# Binder design against a Flavobacterium DUF3139 protein

The target is a DUF3139 domain-containing protein from Flavobacterium.

Target sequence: MKKYTLLTLLLVVTCISVLYWQYDYTPFYPVKHVGEEYVVDNIEKQSHPFNENLIKVLDYYNVDFKVCNGVVHVKNQLYANKALMYNYTRKAKDEMWFNDHHFAYYKQN

Starting minibinder: SNEDVIAASLFITALLTLKAILINIQLQDIYELIKAGLDEDVIKAIKEYIKTIGEIIETTEKIIEETLEDLKKSQ

Modelled complex:
Amino acid sequence: MKKYTLLTLLLVVTCISVLYWQYDYTPFYPVKHVGEEYVVDNIEKQSHPFNENLIKVLDYYNVDFKVCNGVVHVKNQLYANKALMYNYTRKAKDEMWFNDHHFAYYKQN
Amino acid sequence: SNEDVIAASLFITALLTLKAILINIQLQDIYELIKAGLDEDVIKAIKEYIKTIGEIIETTEKIIEETLEDLKKSQ
């Protein structure tokens, strides 16, 4: 039964870490779908037009987010859902989505 | 021994705490689902994530059951 003492300590640290992580914010890097996986597309897609369009998508879906230095941030709990992040990424790059919802679209160069 | 019962009970308590945290994550996902309206793509993505969290909860419950069985054998 002494094995449970060590496992309990690890588990308590895990619980505290998950709670801290859950409510902490992370930059919204674009997510793409490659094969059967969702992959973060770091750095190259954090353009001003992308972030401006993403703000409109997230506002439309009433997502809790914040903007730091022109970059959209969301909670880690939300960003862990890569299928959802891919969906928001796709909409932020889809001019037709903006036209259908009567929003202005910032063109990506 | 009393020490073994206390150690196993603390472990189960920590597992129940983890389970509660995971359920809270699912409730936040349900809140996002309500905000999604009728958008099928957004709804699908949220539902799949809720299911994934549910599988982790199920594993946590199995470990609790195994720990209770271990405790019974040591008594």
């Amino acid at each position: 039964m002494k094995k449970y003492t060590l496992l309990t300590l690890l588990l308590v640290v895990t619980c505290i870490s998950v709670l801290y992580w859950q409510y902490d914010y992370t930059p919204f890097y674009p997510v793409k779908h490659v094969g059967e996986e969702y992959v973060v597309d770091n750095i190259e897609k954090q353009s001003h037009p992308f972030n401006e369009n993403l703000i409109k998508v997230l506002d439309y879906y009433n997502v809790d987010f914040k903007v730091c230095n022109g970059v959209v941030h969301v909670k880690n709990q939300l960003y862990a859902n890569k299928a959802l992040m891919y969906n928001y990424t796709r909409k932020a790059k889809d001019e037709m989505w903006f036209n259908d919802h009567h929003f202005a679209y910032y063109k990506q160069n | 021994s009393n020490e073994d019962v206390i150690a196993a009970s603390l472990f189960i308590t920590a597992l129940l705490t983890l389970k509660a945290i995971l359920i809270n994550i699912q409730l936040q996902d349900i809140y996002e689902l309500i905000k999604a309206g009728l958008d099928e793509d957004v709804i699908k993505a949220i539902k799949e994530y809720i299911k994934t969290i549910g599988e982790i909860i199920e594993t946590t419950e199995k470990i609790i059951e195994e720990t209770l069985e271990d405790l019974k054998k040591s008594q």

Every structure and ranking here is predicted by computation, and none is measured.

## The target's N-terminal helix and the contacts beyond it

The first candidate carries A7L, in the binder's first helix, where alanine only grazes target M1, Y4, T5 and T8. It ranks about the same, so the starting design remains the template. Leucine reaches those residues no better, suggesting that extra hydrophobic bulk has little to grip.

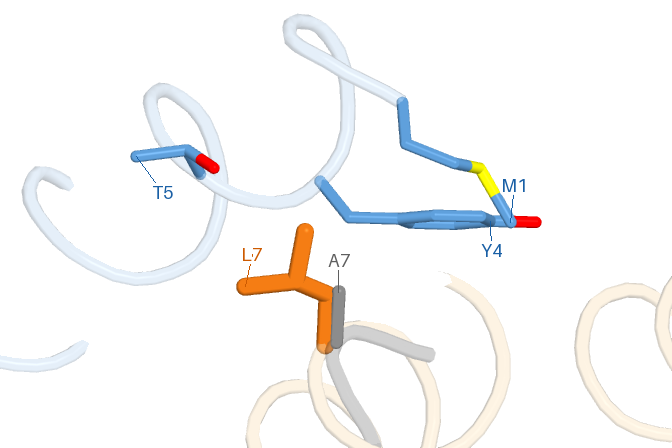
A7L near target M1, Y4 and T5, with the old side chain gray, the new one orange and target residues blue. Here and below, any dashes link polar atoms that lie close in one sampled model; the text goes by what most predictions agree on, which may be fewer bonds.

A7V/F11I also replaces binder F11, which packs against target Y4, L7 and L11 and makes a backbone hydrogen bond with T8. The candidate ranks far worse. Valine meets target Y4, but isoleucine holds no lasting contact, and binder A8, L15 and T67 lose their packing. Loss of the ring is a plausible cause, though the mutations are not separated.

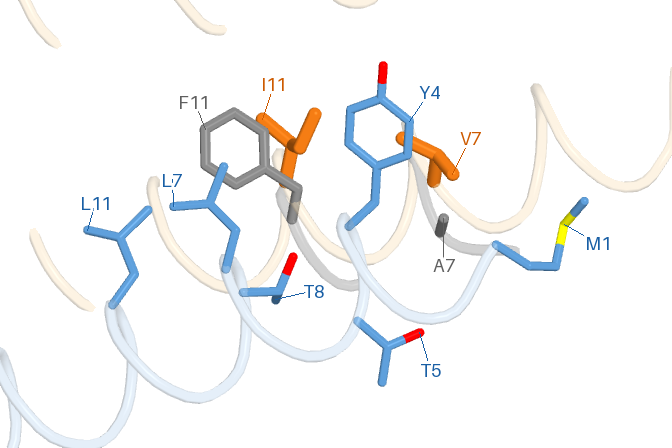
A7V/F11I beside target Y4, L7, T8 and L11.

A7T/A14S adds hydroxyls at the peripheral position 7 and at binder A14, which rests on target L11. The ranking is essentially unchanged, as are the contacts. Serine is probably small enough to fit where alanine does.

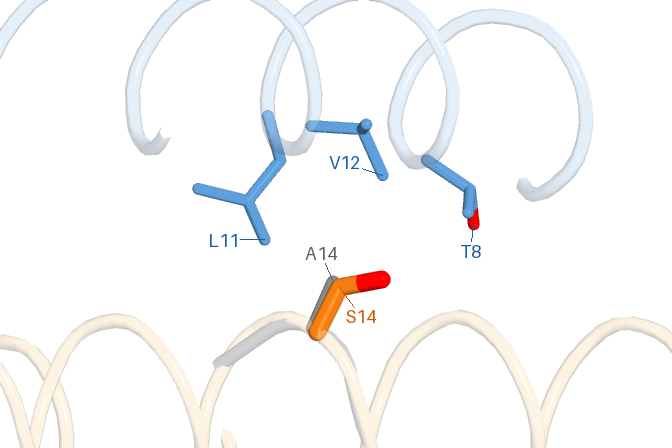
A14S with target T8, L11 and V12.

K35A/D41N alters the region around the binder's loop, where K35 packs on target N62 and hydrogen-bonds to its backbone, and D41 forms a salt bridge with target R90. This ranks far worse, and the model cannot place the binder reliably. Either polar link may matter.

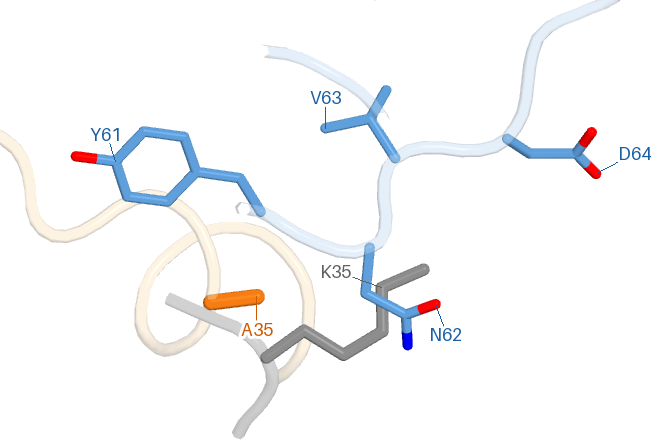
K35A near target Y61, N62, V63 and D64.

F11N puts a small amide in place of the ring lying against target Y4, L7 and L11. It ranks worse. Asparagine keeps Y4 and adds a hydrogen bond to target T8 but loses both leucines, so a polar bond seems a poor trade for hydrophobic cover.

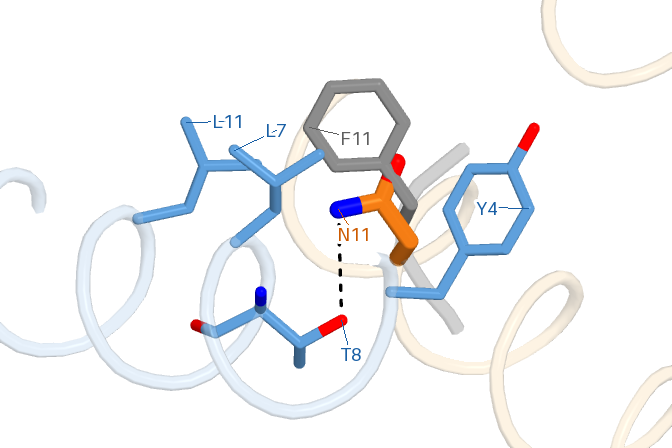
F11N with target Y4, L7, T8 and L11.

I21W enlarges a first-helix residue that packs on target C15 and L19. The result is a far worse ranking. Tryptophan also reaches target V18 and Q22, but binder L18, N24 and I25 lose contacts with target C15, Y23 and Q22, respectively. The large ring probably displaces its neighbours.

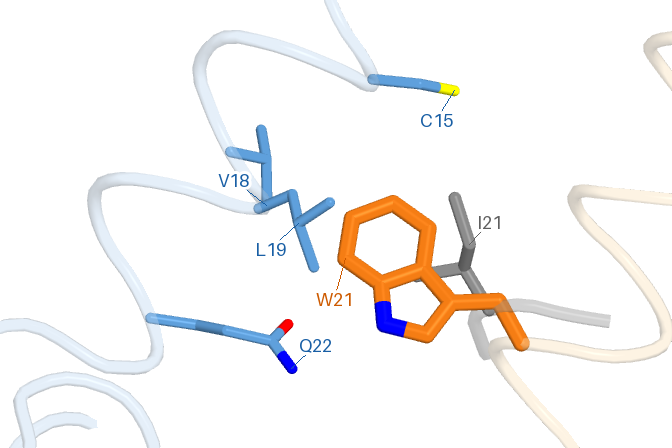
I21W against target C15, V18, L19 and Q22.

L15M/L33F changes two first-helix leucines: L15 lies on target L11, while L33 has no consistent partner. The pair ranks better and becomes the template. Methionine still covers target L11, and phenylalanine remains unengaged. Binder D39 trades its contacts with target Y61 for a salt bridge to R90, but the contacts do not show which mutation helps.

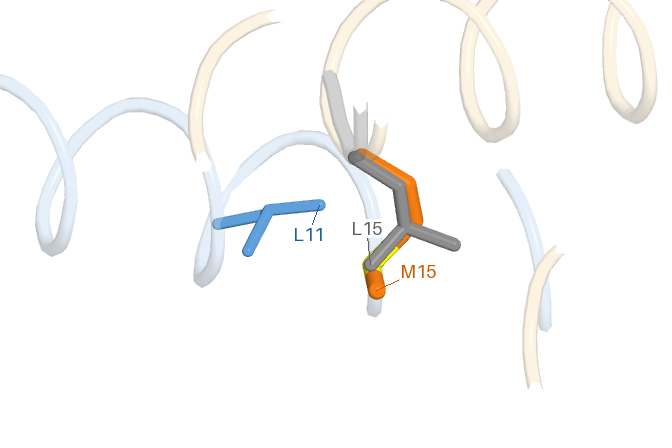
L15M beside target L11.

F11K/Y49S removes the binder's ring at target Y4, L7 and L11, along with a second-helix tyrosine that packs on target A80 and N81. It ranks far worse, with no dependable binding geometry. A charge against leucines and the loss of tyrosine's broad face could both contribute.

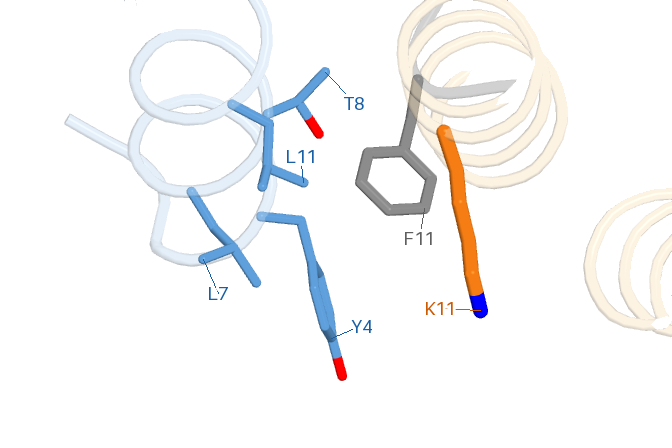
F11K near target Y4, L7, T8 and L11.

## Around target Q77, L78 and L84, and along the first helix

Q28M replaces a first-helix glutamine that packs against target Q77. The candidate ranks far worse. Methionine keeps that packing, so the contacts leave the drop unexplained, though an amide may suit this polar neighbour better.

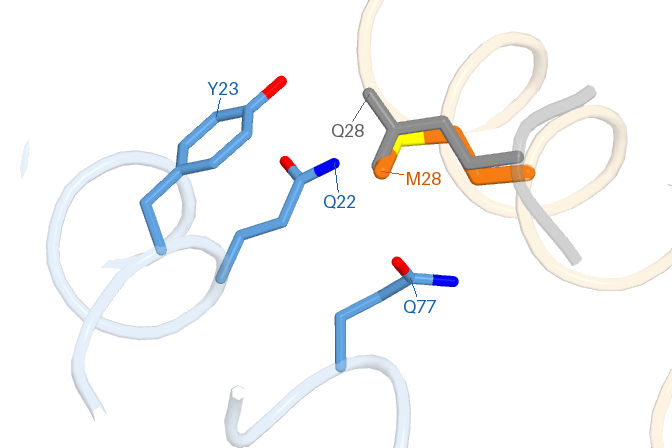
Q28M with target Q22, Y23 and Q77.

A7I/I21Y enlarges both the alanine skimming the target's N-terminus and the isoleucine on target C15 and L19. This too ranks far worse, and the model settles on no clear placement. As with tryptophan, an aromatic ring may crowd position 21, although A7I could share the blame.

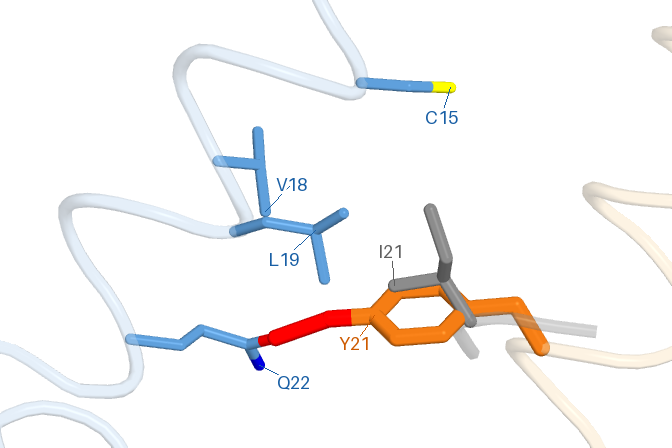
I21Y near target C15, V18, L19 and Q22.

In the template, binder A36 packs on target Y88 at the end of the first helix, and D70, in the second, hydrogen-bonds to target Y4. A36T/D70G ranks worse. Threonine adds packing on target Y61 and L84, while glycine loses Y4. That lost bond, or glycine's tendency to loosen helices, may outweigh the added packing.

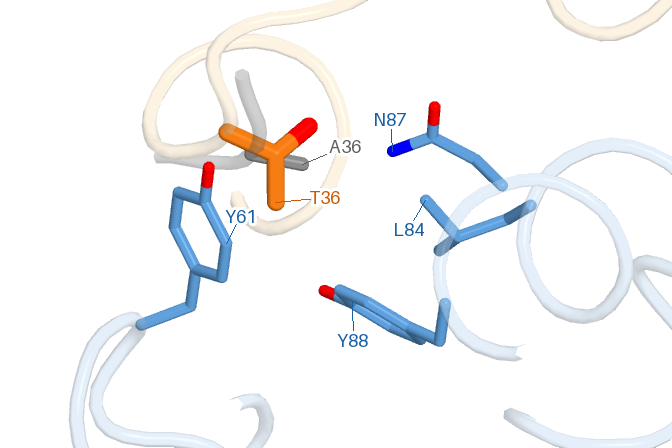
A36T among target Y61, L84, N87 and Y88.

N24Q/E32M changes binder N24, now only brushing target Q22 and Y23, and E32, which packs on target L78. Its ranking is far worse. Glutamine hydrogen-bonds to target Q22 and methionine adds V63, while binder I25 loses its packing on Q22. These shifts do not readily explain so large a fall.

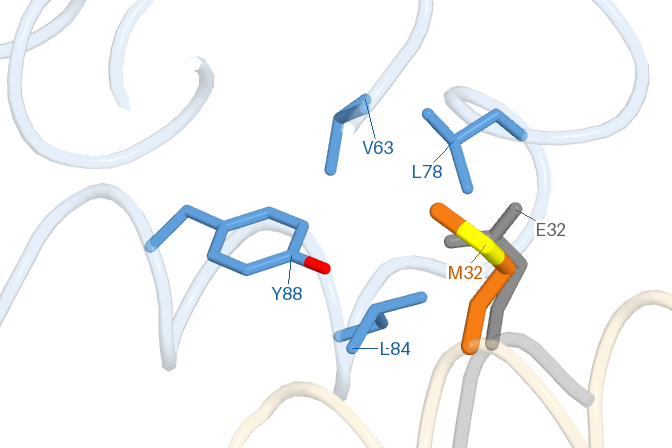
E32M with target V63, L78, L84 and Y88.

## The target's N-terminus and the N81–Y86 surface

F11H/V42T makes two hydrophobic contacts more polar: binder F11 on target Y4, L7 and L11, and second-helix V42, now on target Y86 and N87. It ranks far worse and yields no trustworthy complex. Histidine keeps a ring but may be too polar for the leucines, and threonine's effect is not isolated.

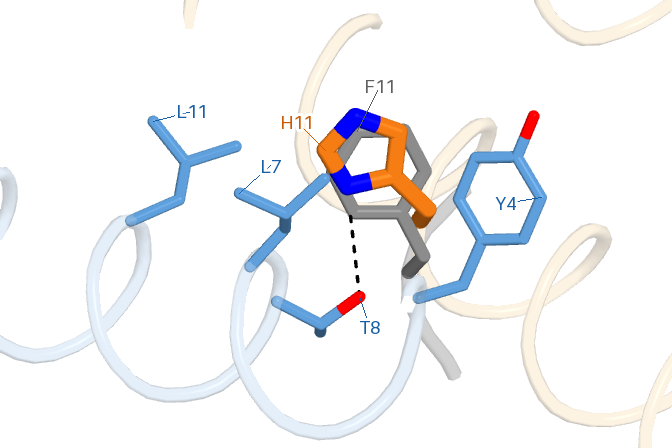
F11H near target Y4, L7, T8 and L11.

A7Q/D41H changes two lightly engaged residues, binder A7 at the target's N-terminus and D41, which now just skirts target Y38. The candidate ranks better and is the new template. Glutamine hydrogen-bonds to target T5, and histidine packs on target Y86. A longer polar side chain suits the threonine's hydroxyl and a ring suits the tyrosine, so either or both may help.

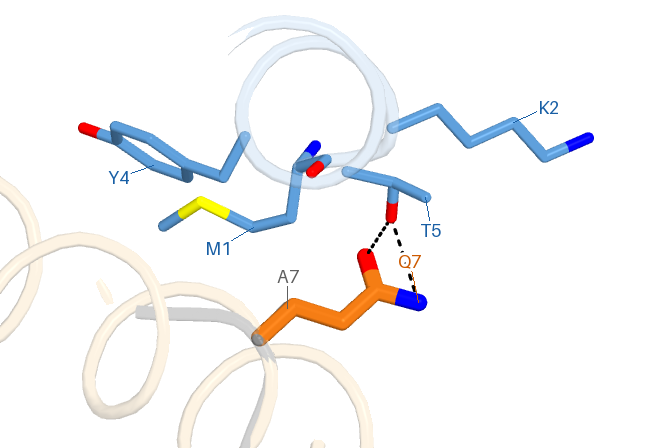
A7Q with target M1, K2, Y4 and T5.

F33L restores the original leucine where the binder's phenylalanine has no stable contact. It ranks better and is carried forward. Leucine now packs on target N81, A83 and L84, while binder Q28 gains a hydrogen bond to Q77 and D29 a backbone one with N81. The smaller side chain probably lets this stretch seat more closely. Leucine lacked these contacts earlier, so the fit appears to depend on the other mutations.

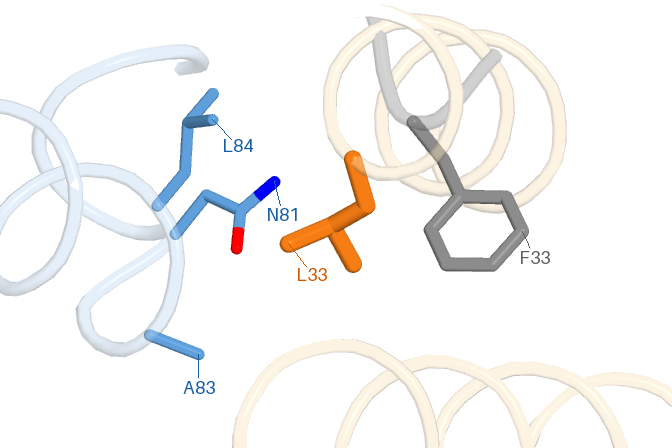
F33L against target N81, A83 and L84.

F11L/E32F removes the binder's ring from target Y4, L7 and L11 and adds one at E32, which now packs on target L78 and L84. It ranks far worse. The new leucine misses target L11 and the T8 backbone bond. Phenylalanine reaches target Q77, but the bonds just gained by binder Q28 and D29 disappear. Both changes could be costly.

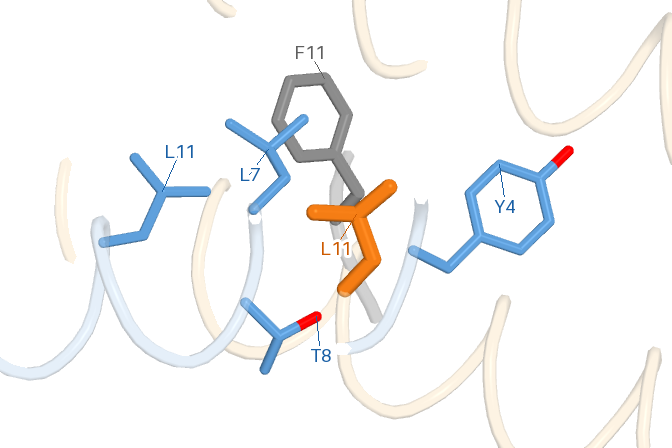
F11L with target Y4, L7, T8 and L11.

## What this target wants

The best design carries A7Q/L15M/D41H. It ranks far better than the start, with a confidently predicted interface.

Final sequence: SNEDVIQASLFITAMLTLKAILINIQLQDIYELIKAGLDEHVIKAIKEYIKTIGEIIETTEKIIEETLEDLKKSQ

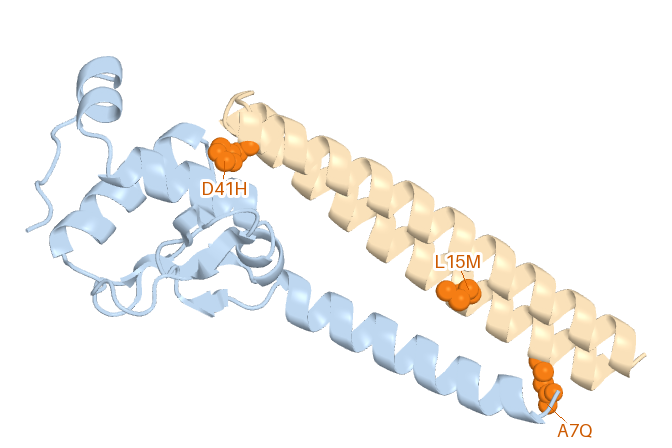
The final complex, with the target pale blue, the binder pale orange and side chains that differ from the start as orange spheres.

The predictions favor a hydrophobic stripe along the target's N-terminal helix: binder F11 over target Y4, L7 and L11, a small residue at 14, M15 on target L11, L18 on T14 and C15, and I21 on C15 and L19. Farther along, they favor binder Q28 beside target Q77, and leucine over phenylalanine at 33, against N81, A83 and L84.

Binder Q7 at target T5 and H41 at target Y86 are favored as a pair. Binder E32, K35, Y49 and D70 seem worth keeping, though each is changed only alongside another residue.

The predictions argue against replacing F11, placing a large aromatic at 21 or making 28 hydrophobic. Extra contacts alone are a poor guide, since several candidates gain them and still rank worse.